Substitutions in a nanobody designed against beta-hydroxyacyl-ACP dehydratase

Target, beta-hydroxyacyl-ACP dehydratase from Planctomycetota: MNDSENDRWSLHRQASTGALQLDATDLEELLPIQRDRLLIDRVLALRPGMHAIAEKAVSAGPREQQFRGREEFTFPSTHAFSAMEQLSLVIMISELPLGQTIDVPALVSIASMNVSAELVEPGLLHLNVRSTGIVDIQEVEGEVLGFEGTVSVNGEDFVTATWHMKKGKP

Starting nanobody (VHH): QVQLQESGGGLVQPGGSLRLSCAASGSFIAFLPLGWYRQAPGKQRELVAAIRRNGDTKYADSVKGRFTISRDNAKNTVYLQMNSLKPEDTAVYYCTAKNQLKNKNYWGQGTQVTVSS

Predicted starting complex, target first:
């Protein structure tokens, strides 16, 4: 009885609708993150509470200045993880408690992280993050959600991770 | 850019029914919980009902069983069906959307509901 297409989203179907996309202005309005710390350029598809696909363009530094270009072009695996963490907040927004003020959800732990390569060139990063459901962690007050995600470039994984986010409490 | 437009308020006799509508527009509003608050003269604004995009609902105890909130995601429209209305339901009813990450509400301008003989 709860199998309504309007209430259950498929990212494949919903990726074809404009209501599932968020640009950088939307993300700045939704997330408690200042623009210069926002690591996502746009969300291509959002399945509330479940899954999101996003992009981040990592711009070119001046390559003709060898030592300067090397220092200007860094996108470390920790920033790739932080981008995925920001996307998990987007996934969570529709699932937060109705009608009450909460603290901002926060990272509890990184359960796993695998770095396949260092990003050494500008490119378009693809983020794919999904909720893995409620996790029971006795030492953490409040509800904890699990996430898994991948950042890829040119179809190859750059970072994969699993992590836990706590919903904020008053 | 975010706009909430209520309609459907009016004068009704006790025991009557009204249906409120709220059209929501804005690029990200479709992902937020939508709802209704009301404010009677001299009282604080109180939650009446709220609904997530997935259909999960919450009601104030004073309206359970009489009011039904629903949502048409394709139209970004939220409805409040109000049955068995009482004089105590008289208030300005406000459509709202809430961004819980920033504790920020977006409000409509309100629609008056008056229940009297």
């Amino acid at each position: 009885m709860n199998d309504s297409e309007n209430d259950r989203w498929s990212l494949h179907r919903q990726a074809s609708t404009g209501a599932l996309q968020l640009d950088a202005t939307d993300l700045e309005e939704l997330l408690p993150i200042q623009r210069d710390r926002l690591l996502i350029d746009r969300v291509l598809a959002l399945r509330p509470g479940m899954h999101a696909i996003a992009e981040k363009a990592v711009s070119a530094g001046p390559r003709e200045q060898q030592f300067r270009g090397r220092e200007e072009f860094t996108f470390p695996s920790t920033h790739a993880f932080s981008a995925m963490e920001q996307l998990s907040l987007v996934i969570m927004i529709s699932e937060l408690p109705l009608g009450q003020t909460i603290d901002v959800p926060a990272l509890v732990s990184i359960a796993s992280m695998n770095v396949s390569a260092e990003l050494v060139e500008p490119g378009l990063l693809h983020l794919n993050v999904r909720s893995t459901g409620i996790v029971d962690i006795q030492e953490v007050e409040g509800e904890v959600l699990g996430f898994e995600g991948t950042v890829s470039v040119n179809g190859e994984d750059f970072v994969t991770a699993t992590w836990h986010m706590k919903k904020g409490k008053p | 850019q975010v706009q909430l437009q209520e309609s459907g308020g009016g004068l009704v006799q006790p025991g009557g029914s009204l249906r409120l509508s709220c059209a929501a527009s804005g690029s990200f509003i479709a992902f937020l919980p939508l709802g209704w608050y009301r404010q009677a003269p001299g009282k604080q604004r109180e939650l009446v009902a709220a609904i997530r995009r997935n259909g999960d609902t919450k009601y104030a105890d004073s309206v359970k069983g009489r009011f039904t909130i629903s949502r048409d995601n394709a139209k970004n429209t939220v409805y409040l069906q109000m049955n068995s209305l009482k004089p105590e339901d008289t208030a300005v009813y406000y459509c709202t959307a809430k961004n819980q990450l920033k504790n920020k509400n977006y409000w409509g301008q309100g629609t008056q509901v008056t229940v009297s003989s």

The site comprised an acidic helix (target D26, E28 and E29), a hydrophobic patch (target P32, L89, I93, L96 and P105), and loops around target L20 and L98. Numbering is sequential along each chain and follows no antibody scheme. All structures and changes in binding were computed with a predictive model, and none was measured. Each step modified the best design so far, termed the template.

In step 1, the interaction made by the S27D/A50M variant was predicted to keep the strength of the template. Binder S27 had hydrogen-bonded to target D26, whereas the aspartate put a like charge near target D23 and D26. Binder M50 only grazed target L98, against which alanine had packed. These apparent drawbacks did not register in the outcome, and neither substitution was kept.

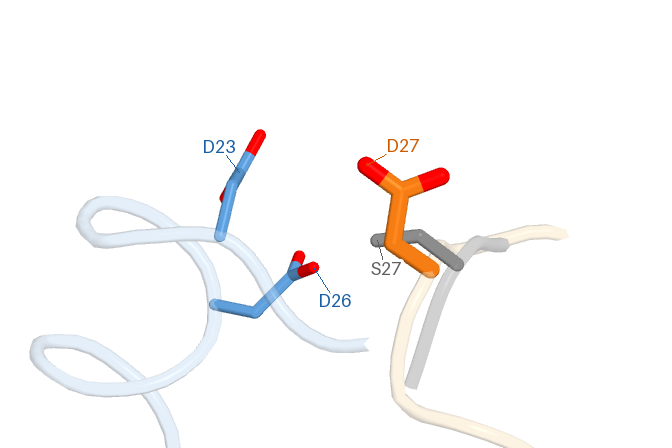
S27D beside target D23 and D26, with the old side chain gray, the new one orange and target residues blue. These views use one predicted model apiece and draw its polar contacts as dashes; some don't hold up in repeat predictions, and the text doesn't count them.

In step 2, the R53K/Y106R variant's predicted engagement with the target faded sharply. Binder R53 had brushed target P48, and binder Y106 had hydrogen-bonded to target E29. The variant could not be placed reliably, so no new contacts were available to explain the loss.

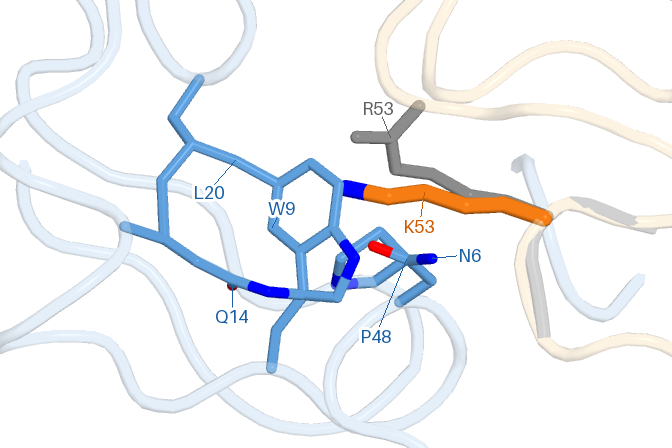
R53K, overlaid on the template's pose, near target L20 and P48.

With L101M and Y106R in step 3, computed binding came out weaker than for the template. Binder M101 stayed in the hydrophobic patch but lost target P32. Binder R106 formed a salt bridge with target E29 while binder K104 lost its own, suggesting that the added charge merely displaced an existing partner.

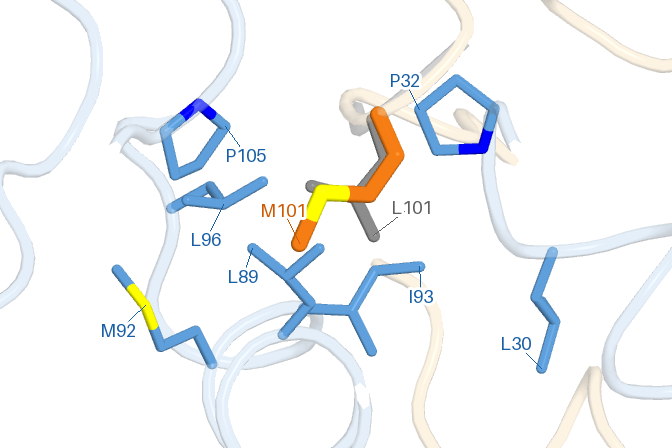
L101M among target P32, L89, I93, L96 and P105.

In step 4, the D56S/K98L variant was predicted to perform better against the target, and it became the template. Binder position 56 gave up a faint contact with target L98, and binder position 98 went from grazing target Q100 and T101 to grazing target G99. Such marginal contacts explained little, although removing charges at the rim may have lowered the cost of shedding water.

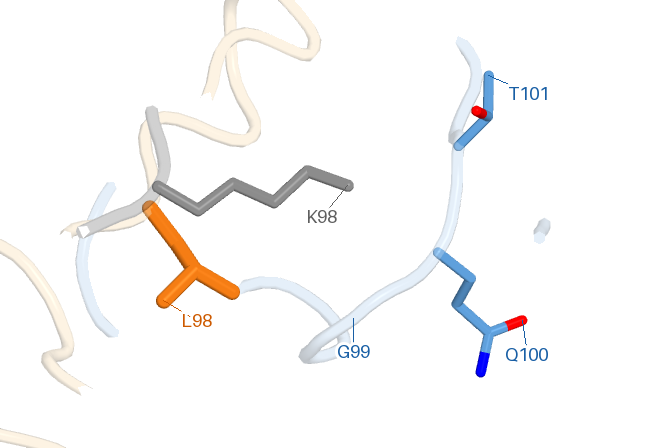
K98L near target G99, Q100 and T101.

By the model's reckoning, the S27G/R52S variant of step 5 was a weaker binder than the template. Glycine lacked the hydroxyl that had bonded to target D26. Binder R52 had hydrogen-bonded to the backbone of target S94 and L96 and rested on target L98, which the short serine scarcely reached. Either loss could have contributed.

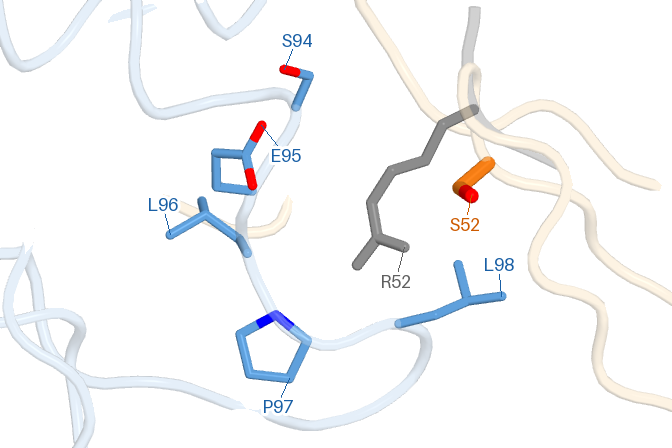
R52S beside target S94 to L98.

In step 6, the modelled interaction made by the L32Y/Y106N variant lost much of the template's strength. Binder L32 had nestled against target L30 and I93, while binder Y106 had both bonded to and leaned on target E29. No dependable complex emerged. Crowding at position 32 and insufficient reach at 106 were both plausible causes.

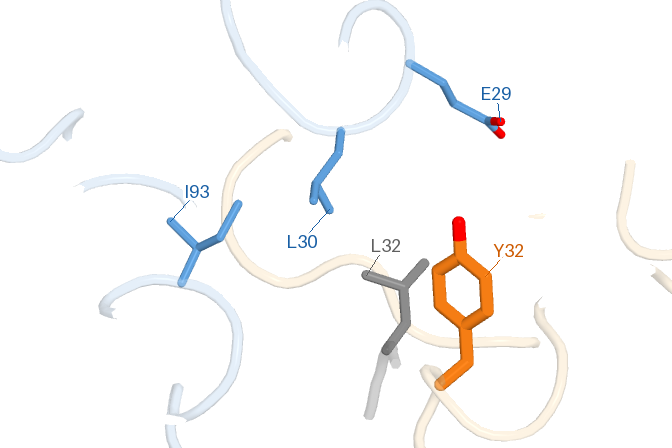
L32Y with target E29, L30 and I93.

In step 7, the L32W/K102L variant's engagement was expected to fade markedly, and its placement was again uncertain. Binder K102 had hydrogen-bonded to the backbone of target E28 and E29 while lying along target L30, L31 and P32. Leucine offered no side-chain donor, and tryptophan may have been too bulky for position 32.

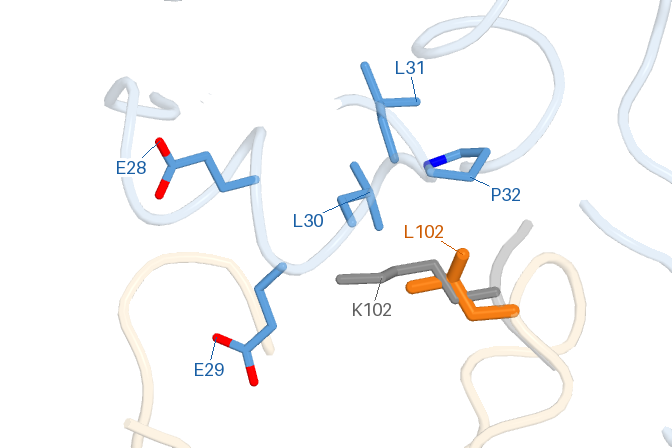
K102L beside target E28 to P32.

With A30P and F31L in step 8, predicted binding came out stronger than for the template, and both were carried forward. Binder P30 packed against target L20, where alanine had made no lasting contact. Binder L31 retained the phenylalanine's contacts with target L20 and L46 and exchanged target L22 for P48 and I93. Proline may have stiffened CDR1, and leucine may have fitted this nonpolar surface better, but their effects were not separated.

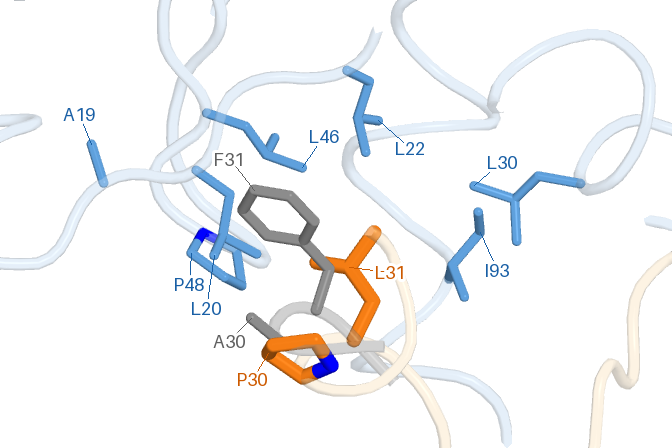
F31L and A30P with target L20, L22, L46, P48 and I93.

In step 9, the R52I/N103L variant performed on par with the template in the prediction and was not retained. Binder I52 lost arginine's hydrogen bond to the backbone of target L96 but packed against target E95 and L98, so nonpolar contact may have compensated. Binder L103 lost the asparagine's slight contacts with target Q100 to I102.

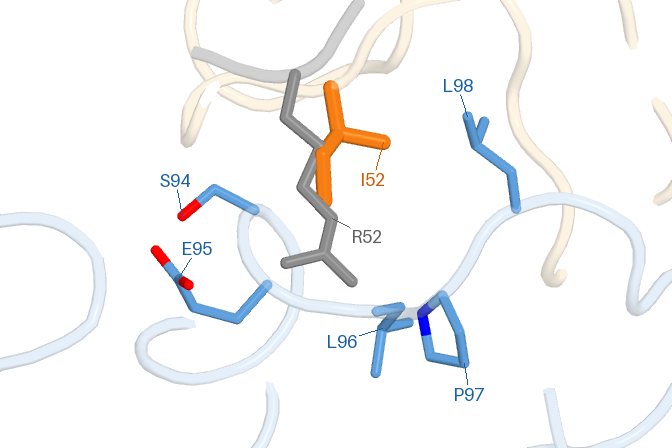
R52I beside target S94 to L98.

By the model's reckoning, the S27N/N99Q variant of step 10 was as good a binder as the template, which stayed in place. Binder N27 kept the bond to target D26 and added one to the backbone of target Q21. Binder Q99 preserved the bonds to the backbone of target E29 and L30, suggesting that either amide could serve there.

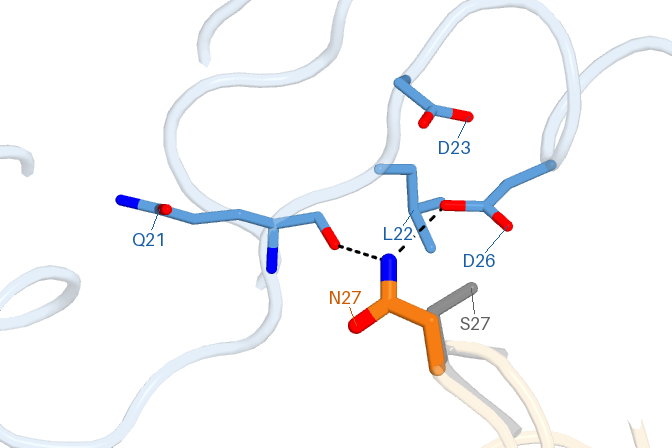
S27N with target Q21, L22, D23 and D26.

In step 11, the interaction made by the P30Y/Y106F variant was predicted to lose strength against the template. Binder Y30 still packed against target L20 and gained a bond to the backbone of target Q21. Binder F106, lacking the hydroxyl, lost its hydrogen bond and most of its contact with target E29. That offered a simple explanation, though losing proline's rigidity could also have mattered.

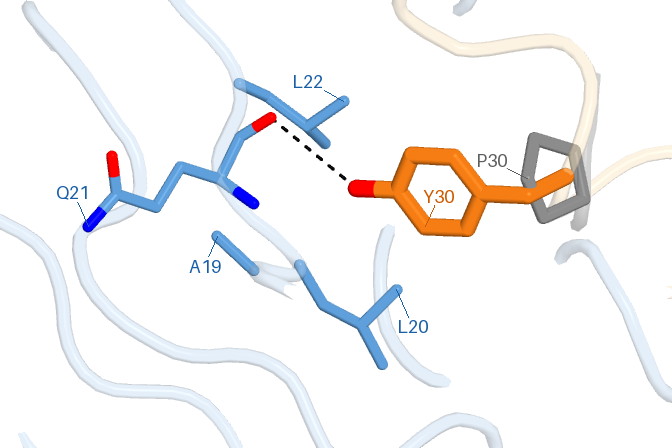
P30Y beside target A19 to L22.

In step 12, the S27T/Y106H variant's modelled engagement likely faded. Threonine maintained the hydrogen bond to target D26, whereas histidine hardly reached target E29. The contacts thus pointed to the missing tyrosine as the more probable cause.

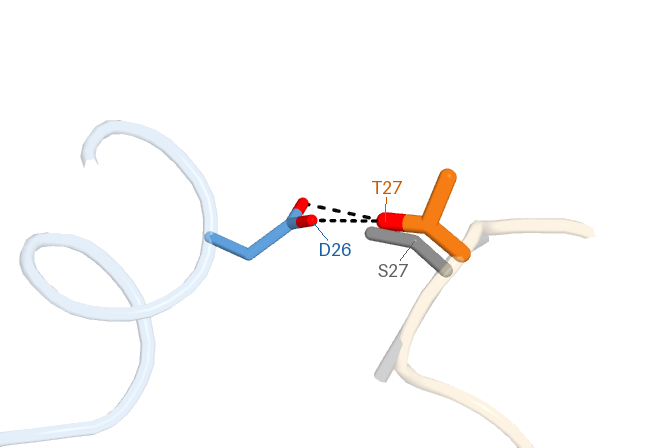
S27T beside target D26.

With L101E and K102H in step 13, computed binding came out far weaker than for the template. Binder L101 had sat among target P32, I93, L96 and P105, but glutamate only skimmed the patch, presumably because burying a charge was costly. Binder H102 bonded to the backbone of target E29 and L31 but lost lysine's packing and its bond to target E28.

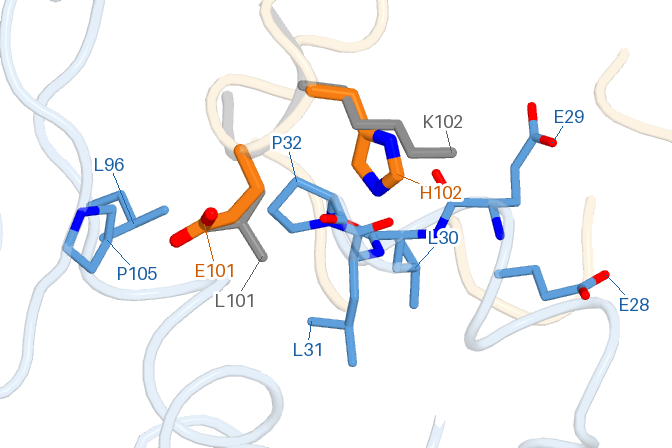
K102H and L101E with target E28 to P32, L96 and P105.

In step 14, the K58D/N105L variant was predicted to perform on par with the template and was set aside. Binder position 58 packed against target L98 with either charge, suggesting that its sign mattered little. Binder L105 brushed target Q100, where asparagine had made no consistent contact.

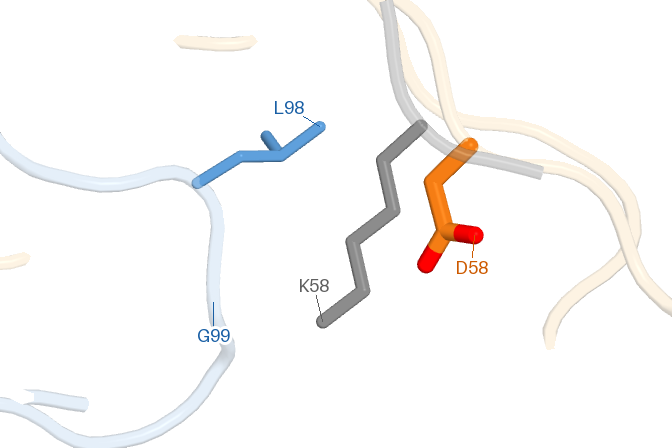
K58D near target L98 and G99.

By the model's reckoning, the P33E/Q100F variant of step 15 was a far weaker binder than the template. Binder Q100 had bonded to the backbone of target P97 and packed against target L96 and I102. Phenylalanine, unable to form that bond, lay instead along target L98, G99 and Q100. Binder E33 kept proline's contact with target L98 and bonded to the backbone of target G99, but a charge beside that leucine may have been unfavorable.

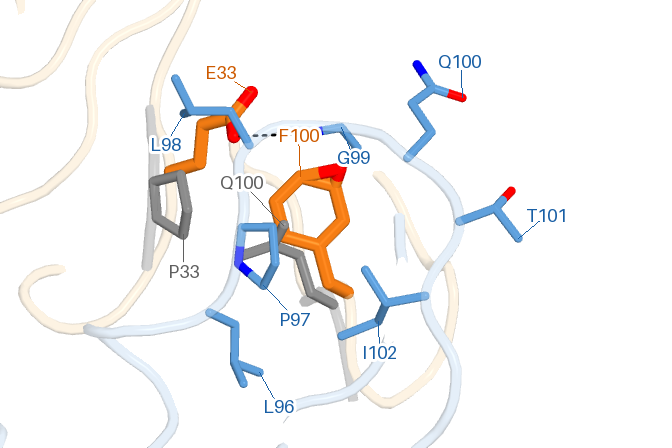
Q100F and P33E with target L96 to I102.

In step 16, the interaction made by the L31I/R53N variant was expected to keep the strength of the template, which was left unchanged. Binder I31 retained leucine's nonpolar partners and added target L30, consistent with a tolerance for either branched side chain. Binder N53 rested on target P48 as arginine had.

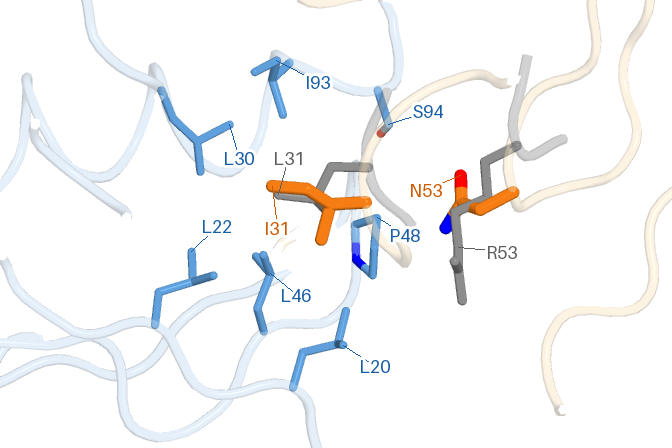
L31I and R53N with target L20, L30, L46, P48 and I93.

In step 17, the I29V/R52T variant's predicted engagement likely intensified, and both substitutions were kept. Binder position 29 made no persistent target contact before or after. Binder T52 gave up the bond to the backbone of target L96 but stayed against target L98. Binder R53 now packed against target S94, and binder N54 hydrogen-bonded to target E95 and the S94 backbone. Threonine may have let CDR2 approach more closely while preserving packing that serine had lost.

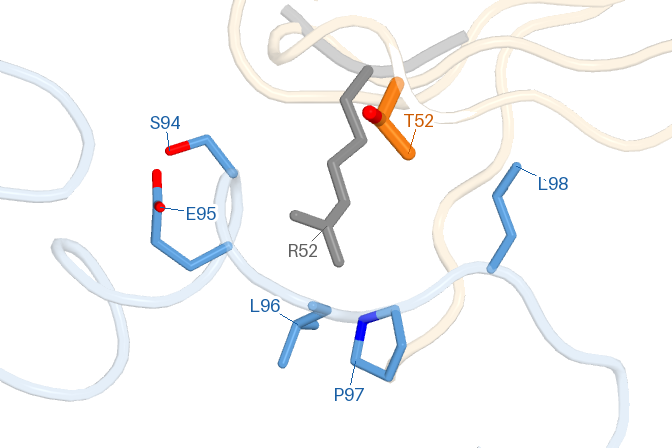
R52T beside target S94 to L98.

The best design overall carried I29V, A30P, F31L, R52T, D56S and K98L. Its interface was modelled with confidence, and it was predicted to bind far better than the starting nanobody.

Final sequence: QVQLQESGGGLVQPGGSLRLSCAASGSFVPLLPLGWYRQAPGKQRELVAAITRNGSTKYADSVKGRFTISRDNAKNTVYLQMNSLKPEDTAVYYCTALNQLKNKNYWGQGTQVTVSS

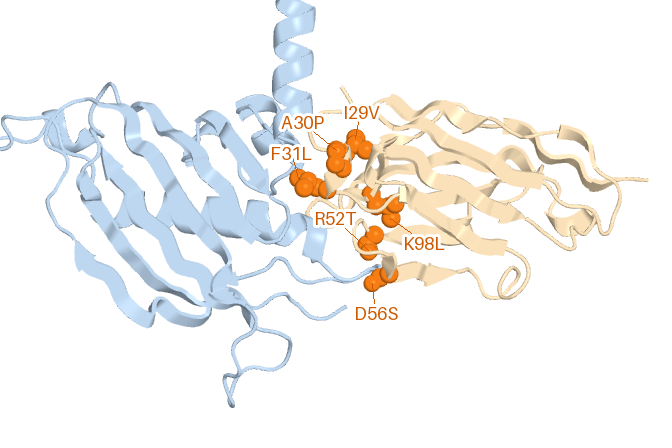
The final complex, with the target pale blue, the binder pale orange and side chains that differ from the start as orange spheres.

Because substitutions came in pairs, preferences at single positions remained inferences. In CDR3, the predictions favored an amide at binder position 99, glutamine at 100 and lysine at 102 to bond with the target backbone, leucine at 101 for the hydrophobic patch, and K104 and Y106 to engage target E29. In CDR1, they favored a small polar residue at 27 facing target D26, proline at 30 and a branched aliphatic residue at 31 against target L20, and leucine at 32. In CDR2, they favored a compact residue at 52 that still packed against target L98. They argued against replacing binder Y106 or K102, placing aromatics at binder position 32 or 100, and introducing glutamate at 33 or 101.